Client: The target is the excisionase-family DNA binding domain from Sedimentisphaera salicampi: MKLKNINQIANELDLPLSWIKEQVEAGKIPCLRIGRKYKFELEAVKASLAEMAAKRKEVKPKQAESAMLTSGQVRAKLNVGKTLFYEMLSDGRIGVRPLRAGRKLLFPAAELERWFEASIEAGGFIPADRWRQYKSRGGK

The starting nanobody, numbered sequentially like the target, is: DVQLQASGGGSVQAGGSLRLSCVASQNIDDFFALGWYRQVPGSQRERVALIIEDFISYAGSVEGRFTISRDNAKNSIYLQMNNLKPEDSAVYYCRARDYGTYWGQGTQVTVSS

Here is the predicted structure of the unmutated complex.
């Protein structure tokens, strides 16, 4: 039995490191804490991921069908009220620029998810002018 | 190169009415947020009214007295101001937002007791 670090697990499973970290913090991936480091046993991690995949197939994916989100769907995702949401949008505190469909606003779902994840890492919502700058540099 | 031209300001007695107009140099459907702001000397600009989608919001101090509207055919937004009070005296600015923020030049409103 050979223990691996989190980078080795991410590489061997071909999965994003940030996603693996999230699953570890949620207690969904088995690990050992040795000192300040987390160690993993590859087959135990694979078994846990296989179980997650089986459960996800039984639960209909909620998001996969829509490329665009309405303002109401974005508000629900951010867990903010209607007035606060529109004030944030007006002030450029929602990083993603909506597309207009008549009077309705539609938000690209994939971009919104990337913006939300980046905002969590930054410790606050990334404003529109900074998010535009991030996108123009290729987003690595 | 977006220009917003605000007009309709002036002097009026308390209890009176004014209608502000703001004409955009391009189609106002290019902006997702439209609004009116005001500023008195020595203070920050404050939001008076906002339109995004079907959502309309007013500052508490003007709710029930002011009405924001738009006319897409005329590339214009309006602020109808009724029952004006001396504390409504300010320079009023129209605002439009897409990626950037665009301001009108401002129009003075003066309300006398």
């Amino acid at each position: 039995m050979k223990l691996k670090n989190i980078n080795q697990i991410a590489n061997e499973l071909d999965l994003p490191l940030s996603w693996i970290k999230e699953q570890v913090e949620a207690g969904k991936i088995p690990c050992l804490r040795i000192g300040r480091k987390y160690k993993f046993e590859l087959e135990a991690v694979k078994a846990s991921l296989a179980e997650m995949a089986a459960k996800r197939k039984e639960v209909k994916p909620k998001q996969a069908e829509s490329a665009m989100l309405t303002s109401g769907q974005v508000r629900a995702k951010l867990n903010v009220g209607k007035t606060l949401f529109y004030e944030m949008l007006s002030d450029g505190r929602i990083g993603v620029r909506p597309l207009r469909a008549g009077r309705k606003l539609l938000f690209p779902a994939a971009e919104l998810e990337r913006w939300f994840e980046a905002s969590i890492e930054a410790g606050g919502f990334i404003p529109a002018d900074r998010w535009r700058q991030y996108k123009s540099r290729g987003g690595k | 190169d977006v220009q917003l031209q605000a007009s309709g300001g002036g002097s009026v007695q308390a209890g009176g009415s004014l209608r502000l107009s703001c004409v955009a140099s391009q189609n106002i459907d290019d902006f997702f947020a439209l609004g009116w702001y005001r500023q008195v000397p020595g203070s920050q600009r404050e939001r008076v009214a906002l339109i995004i989608e079907d959502f309309i919001s007013y500052a508490g101090s003007v709710e029930g007295r002011f009405t924001i509207s738009r006319d897409n055919a005329k590339n214009s937004i309006y602020l109808q101001m009724n029952n004006l009070k001396p504390e409504d005296s300010a320079v009023y600015y129209c605002r439009a937002r897409d990626y950037g923020t665009y301001w009108g030049q401002g129009t003075q409103v003066t309300v006398s007791s």

Consultant: Every structure and outcome here is a computer prediction, with no lab measurement behind it.

Client: The first mutant combines F31I, F32S and R95Y. The binder's Phe31 grazes target Arg100, Phe32 rests on target Leu89, Pro98 and Leu105, and Arg95 hydrogen-bonds to target Ser90. Should the mutant engage more strongly?

Consultant: No, it is predicted to engage far less strongly, with no reliable pose. Losing both hydrophobic cover and arginine's hydrogen bonds could explain that, though their effects can't be separated.

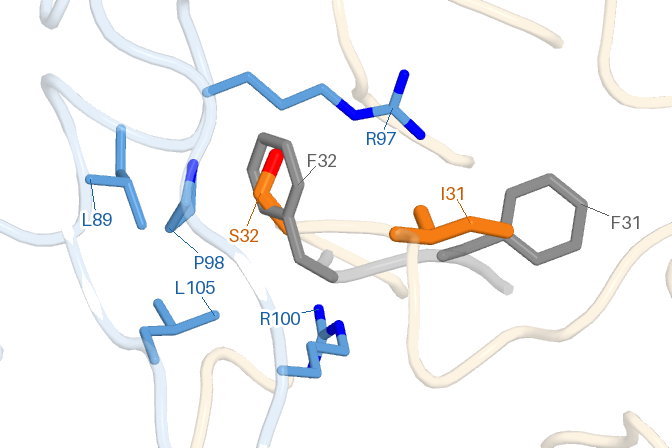
F32S and F31I near target Leu89, Pro98, Arg100 and Leu105, with old side chains gray, new ones orange and target residues blue. In every panel, a dashed line is a polar contact in that particular model; the discussion ignores those that don't recur across predictions.

Client: Next is F31L with I52L. Phe31 skims target Arg100, and Ile52 in CDR2 sits against target Tyr86, Leu89 and Ser90. Improvement or liability?

Consultant: A predicted liability, and the binder's placement becomes uncertain. Leucine branches farther from the backbone than isoleucine and may fit position 52 less well, but F31L could also contribute.

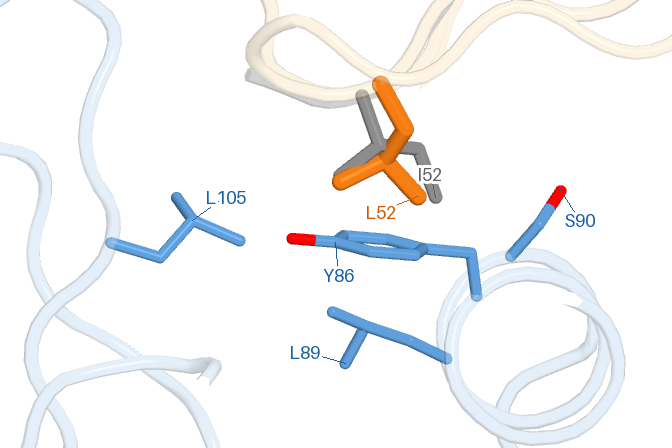
I52L beside target Tyr86, Leu89 and Ser90.

Client: Take F32I, L50Y and I52V. Phe32 covers target Leu89, Pro98 and Leu105, Leu50 touches target Ser90, and Ile52 meets target Tyr86, Leu89 and Ser90. What's the effect?

Consultant: Positive, by prediction, so this becomes the parent sequence. Tyr50 lies against target Tyr86 and Ser90 and hydrogen-bonds to the backbone of target Glu87. Val52 keeps isoleucine's partners, while Ile32 retains only Pro98. The binder's Ala33 now reaches target Ser90, and its Arg97 reaches target Asp91 and Gly92. Two smaller side chains may let the binder settle closer while tyrosine extends its grip.

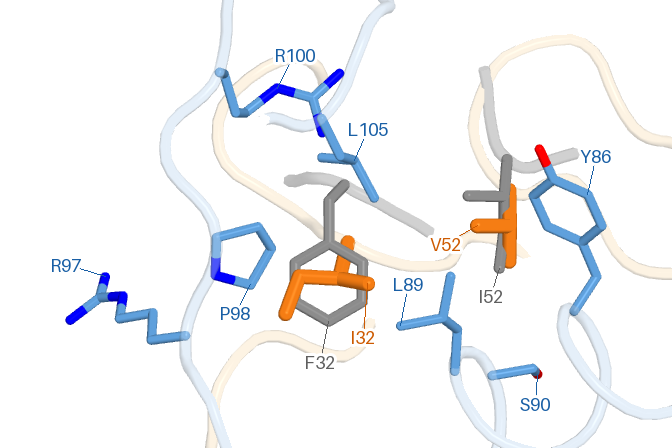
I52V and F32I by target Tyr86, Leu89, Ser90 and Pro98.

Client: In CDR1, Asp29 makes a backbone hydrogen bond to target Arg100, and Ile32 touches target Pro98. Would D29E and I32L strengthen the interaction?

Consultant: No, the model has it weaker. Glu29 keeps the bond, and Leu32 adds target Leu89 and Leu105, so the contacts don't account for the decline.

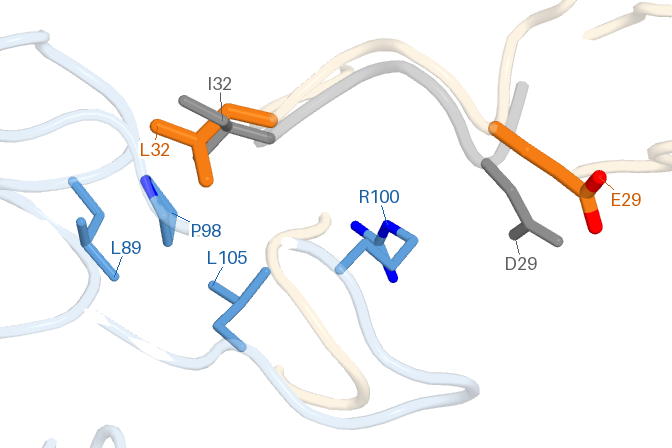
I32L and D29E near target Leu89, Pro98, Arg100 and Leu105.

Client: Consider D29S, Y50E and D98H. Asp29 bonds to target Arg100, Tyr50 contacts target Tyr86, Glu87 and Ser90, and Asp98 in CDR3 forms a salt bridge with target Arg97. Help or hindrance?

Consultant: A hindrance to predicted binding. Ser29 only brushes Arg100, His98 replaces the salt bridge with a hydrogen bond and packing, and Glu50 just hydrogen-bonds to Ser90. The binder's framework Arg47 also loses its salt bridges to target Glu87 and Asp91, perhaps because Glu50 brings negative charge to an already acidic patch.

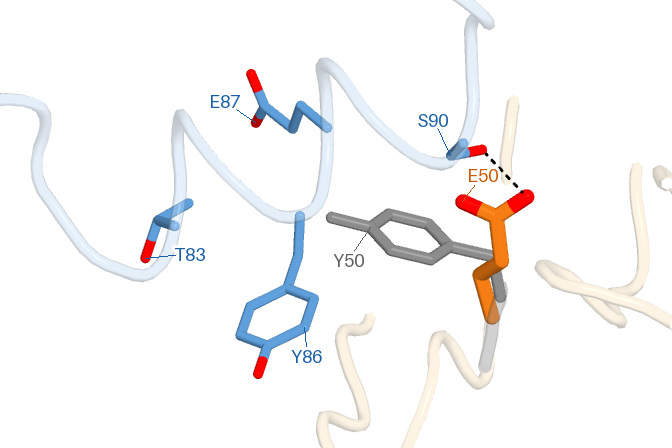
Y50E next to target Tyr86, Glu87 and Ser90.

Client: What's the effect of Y50S, V52E and F55P? The binder's Tyr50, Val52 and Phe55 all press on target Tyr86, and Phe55 also lies along target Lys82 and Thr83.

Consultant: Strongly negative in the prediction, leaving no trustworthy pose. The mutant removes two rings and puts a charge where valine met nonpolar surface, which probably dismantles the packing along this helix.

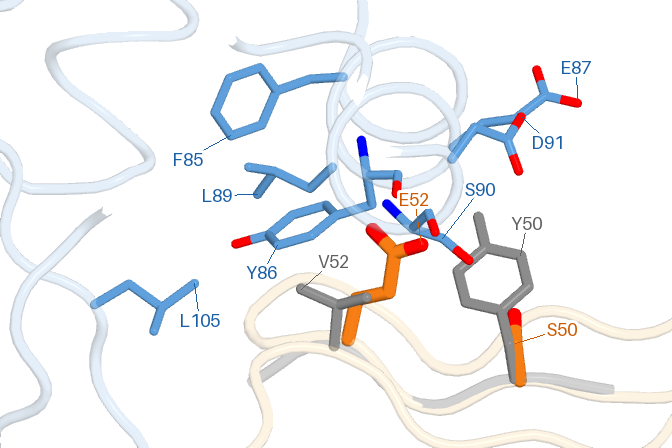
V52E and Y50S overlaid on the parent's pose, near target Tyr86, Glu87, Leu89 and Ser90.

Client: Ala33 touches target Ser90, and Asp98 pairs with target Arg97. Will A33G and D98N give a tighter hold?

Consultant: No, a looser one is expected. Neither new residue keeps a stable contact. Glycine lacks the methyl group and asparagine the charge, so either loss might matter.

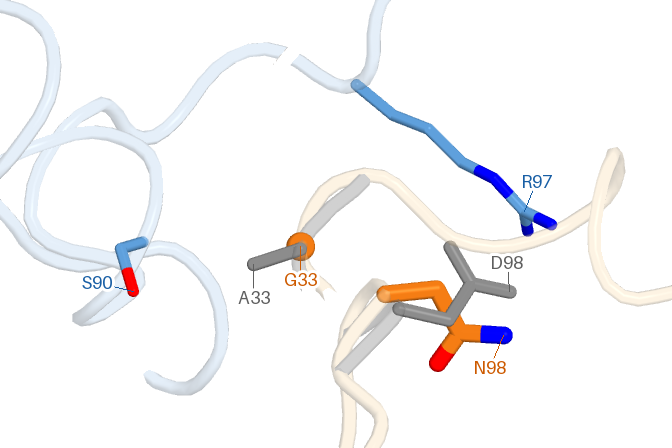
A33G and D98N with target Ser90 and Arg97.

Client: Now F31D, V52Y and G100Y. In this parent, Phe31 has a backbone hydrogen bond to target Arg100, Val52 nestles against target Tyr86, Leu89 and Ser90, and the binder's Gly100 has no lasting contact. Gain or liability?

Consultant: A severe liability, as modelled, with no dependable pose. Tyrosine may be too bulky for valine's space, although the other mutations could share responsibility.

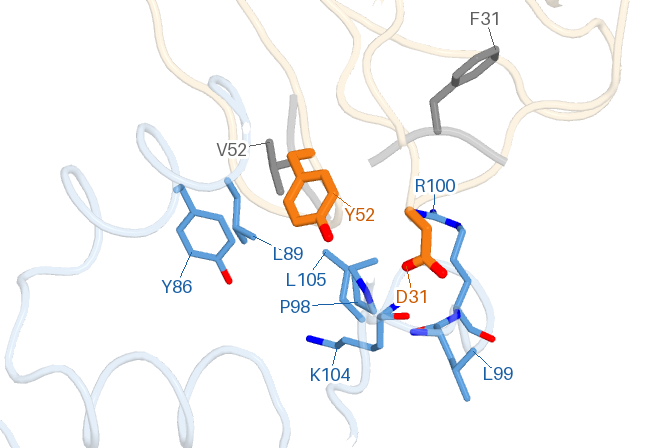
V52Y and F31D placed on the parent's pose, near target Tyr86, Leu89, Arg100 and Leu105.

Client: Tyr50 meets target Tyr86, Glu87 and Ser90, and Phe55 meets target Lys82, Thr83 and Tyr86. How would you sum up Y50T with F55I?

Consultant: Very negative for predicted binding, and the pose is unresolved. Short, branched side chains probably can't cover the helix as the two rings do.

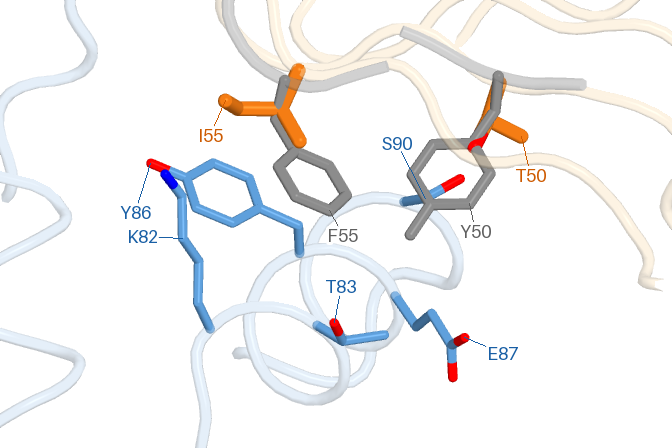
F55I and Y50T along target Lys82, Thr83, Tyr86, Glu87 and Ser90.

Client: Should I32Y, V52I and R97K bind more strongly? Ile32 touches target Pro98, Val52 touches target Tyr86, Leu89 and Ser90, and the binder's Arg97 leans on target Asp91 and Gly92.

Consultant: No, about as strongly in the model, so the parent sequence stays. Tyr32 spans target Leu89, Pro98 and Leu105 and hydrogen-bonds to Leu89's backbone, while Ile52 keeps valine's partners. But Lys97 makes only glancing contact, and the binder's Ala33 leaves target Ser90. Gains and losses may cancel.

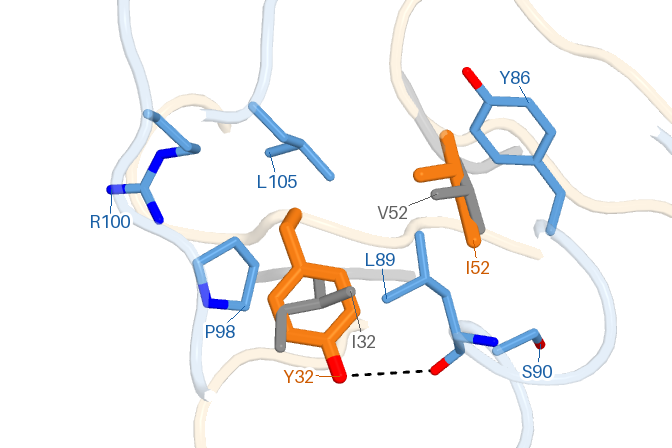
I32Y and V52I among target Tyr86, Leu89, Ser90, Pro98 and Leu105.

Client: Next come E53Y, D54W and D98Y. Glu53 hydrogen-bonds to target Ser71, Tyr86 and the Leu105 backbone, while Asp54 and Asp98 form salt bridges with target Arg103 and Arg97, respectively. Do the aromatics help or hurt?

Consultant: They are predicted to hurt badly, and no convincing pose emerges. I suspect losing Glu53's hydrogen-bond network is costly, but both salt bridges are removed with it.

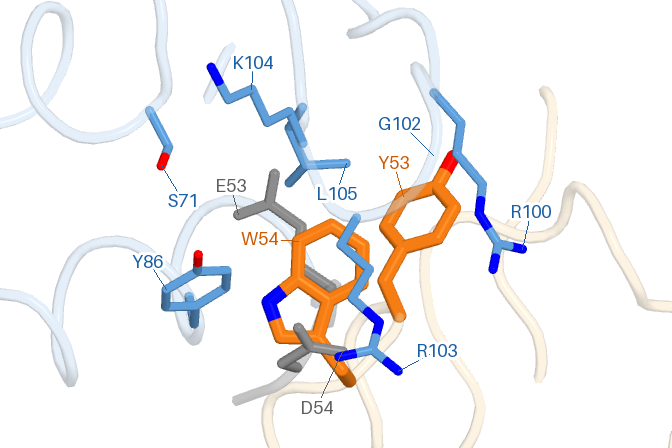
E53Y and D54W near target Ser71, Tyr86, Arg103 and Leu105.

Client: And the effect of F31R, E53Q and F55V? Phe31's backbone bonds to target Arg100, Glu53 ties into target Ser71, Tyr86 and Leu105, and Phe55 covers target Lys82, Thr83 and Tyr86.

Consultant: Sharply negative, computationally, without a credible pose. Glutamine swaps one of glutamate's accepting oxygens for a donor, valine offers less surface, and arginine brings positive charge near Arg100. Any of these could contribute.

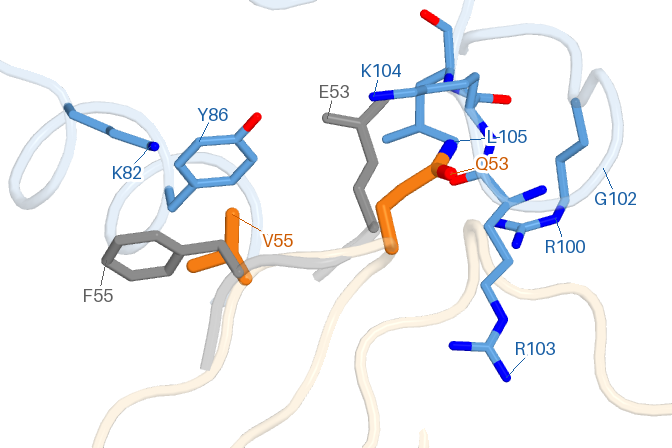
E53Q and F55V superimposed on the parent's pose, by target Lys82, Tyr86, Lys104 and Leu105.

Client: Would Y50E with D98E engage more strongly? Tyr50 sits on target Tyr86 and Ser90 and bonds to target Glu87's backbone; Asp98 pairs with target Arg97.

Consultant: No, less strongly, the prediction says. Glu98 preserves the salt bridge. Glu50 again bonds only to Ser90, the binder's Arg47 again loses target Glu87 and Asp91, and Val52 again slips off Ser90. That repetition points to Y50E as the likely cause.

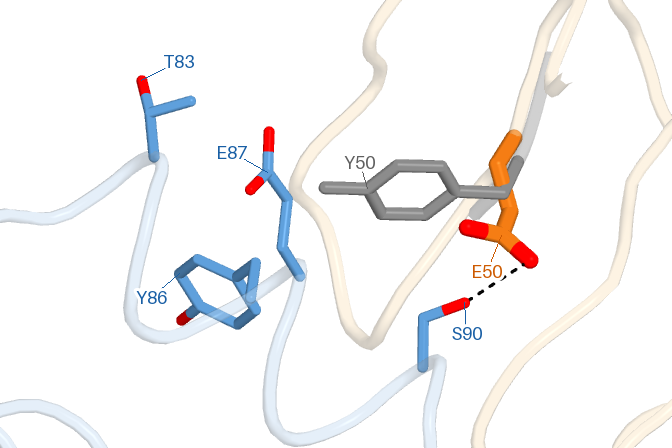
Y50E amid target Thr83, Tyr86, Glu87 and Ser90.

Client: Asp54 forms a salt bridge with target Arg103, and Tyr99 rests on target Arg97, Ala128 and Arg132. Are D54Y and Y99E an asset or a liability?

Consultant: A predicted asset, and both enter the parent sequence. Glu99 forms salt bridges with Arg97 and Arg132, which plausibly suits that basic patch, while Tyr54 packs against Arg103. The binder's Glu53 gains a backbone hydrogen bond to Arg103, Ile32 reaches target Leu105, and Asp29 trades target Arg100 for Gly102. Neither mutation can be credited alone.

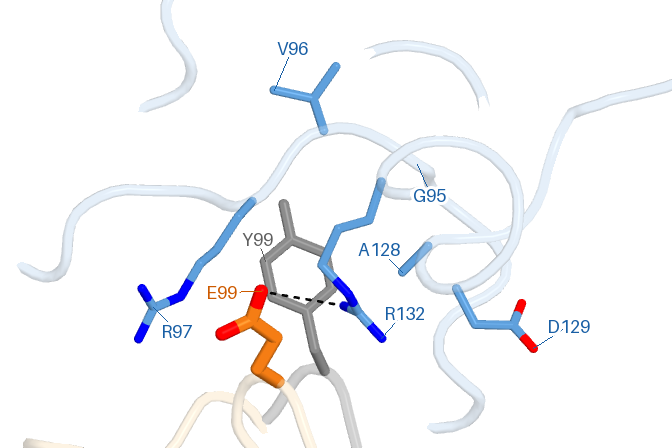
Y99E near target Arg97, Ala128 and Arg132.

Client: What's the verdict on D30V with F31H? Asp30 now has a backbone hydrogen bond to target Arg100, which Phe31 only brushes.

Consultant: Strongly negative, as computed. Val30 keeps the bond and His31 still brushes Arg100. Elsewhere, the binder's Asp29, Ile32 and Glu53 lose their newly gained contacts, though Asp98 recovers its salt bridge to target Arg97. CDR1 may shift, but the contacts hardly explain so large a drop.

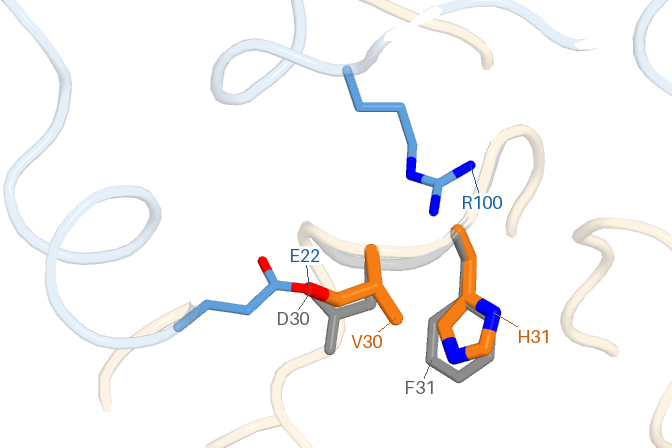
D30V and F31H near target Glu22 and Arg100, with the old binder laid onto the new pose.

Client: Ile28 has no consistent target contact, and Phe31 just skims target Arg100. Will I28L and F31W strengthen engagement?

Consultant: Yes, the model expects stronger binding, and both are kept. Neither new residue touches the target steadily, though the binder's Asp98 regains its salt bridge with target Arg97. An indirect effect on loop shape is possible, but the contacts don't establish one.

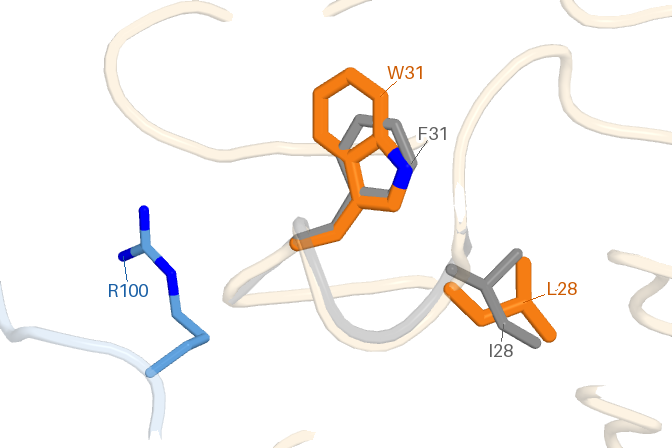
F31W and I28L with target Arg100.

Client: Which design is best overall?

Consultant: That last mutant, carrying I28L, F31W, F32I, L50Y, I52V, D54Y and Y99E: DVQLQASGGGSVQAGGSLRLSCVASQNLDDWIALGWYRQVPGSQRERVAYIVEYFISYAGSVEGRFTISRDNAKNSIYLQMNNLKPEDSAVYYCRARDEGTYWGQGTQVTVSS

Its predicted binding is far better than the starting nanobody's, though the modelled interface is only moderately certain.

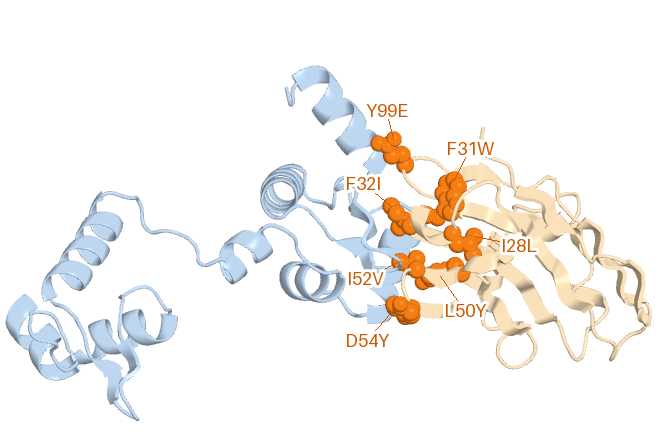
The final complex, with the target pale blue, the binder pale orange and side chains that differ from the start as orange spheres.

Client: So what does this target want from a binder?

Consultant: The predictions favor covering the target helix around Tyr86, Leu89 and Ser90 with aromatic rings at binder positions 50 and 55, and valine or isoleucine at 52. Binder position 32 accommodates hydrophobic or aromatic side chains against target Pro98, though more contact there needn't help.

Around that core, they favor the binder's Glu53 bonding to target Ser71, Tyr86 and Leu105, its Arg95 bonding to target Ser90, and its Arg47 pairing with target Glu87 and Asp91. Acids at binder positions 98 and 99 suit the basic patch around target Arg97 and Arg132, and Tyr54 can lie against target Arg103.

They disfavor an acid at binder position 50, charge or bulk at 52, and losing Glu53 or the ring at 55. Because the mutations always came in groups, each of these preferences remains an inference.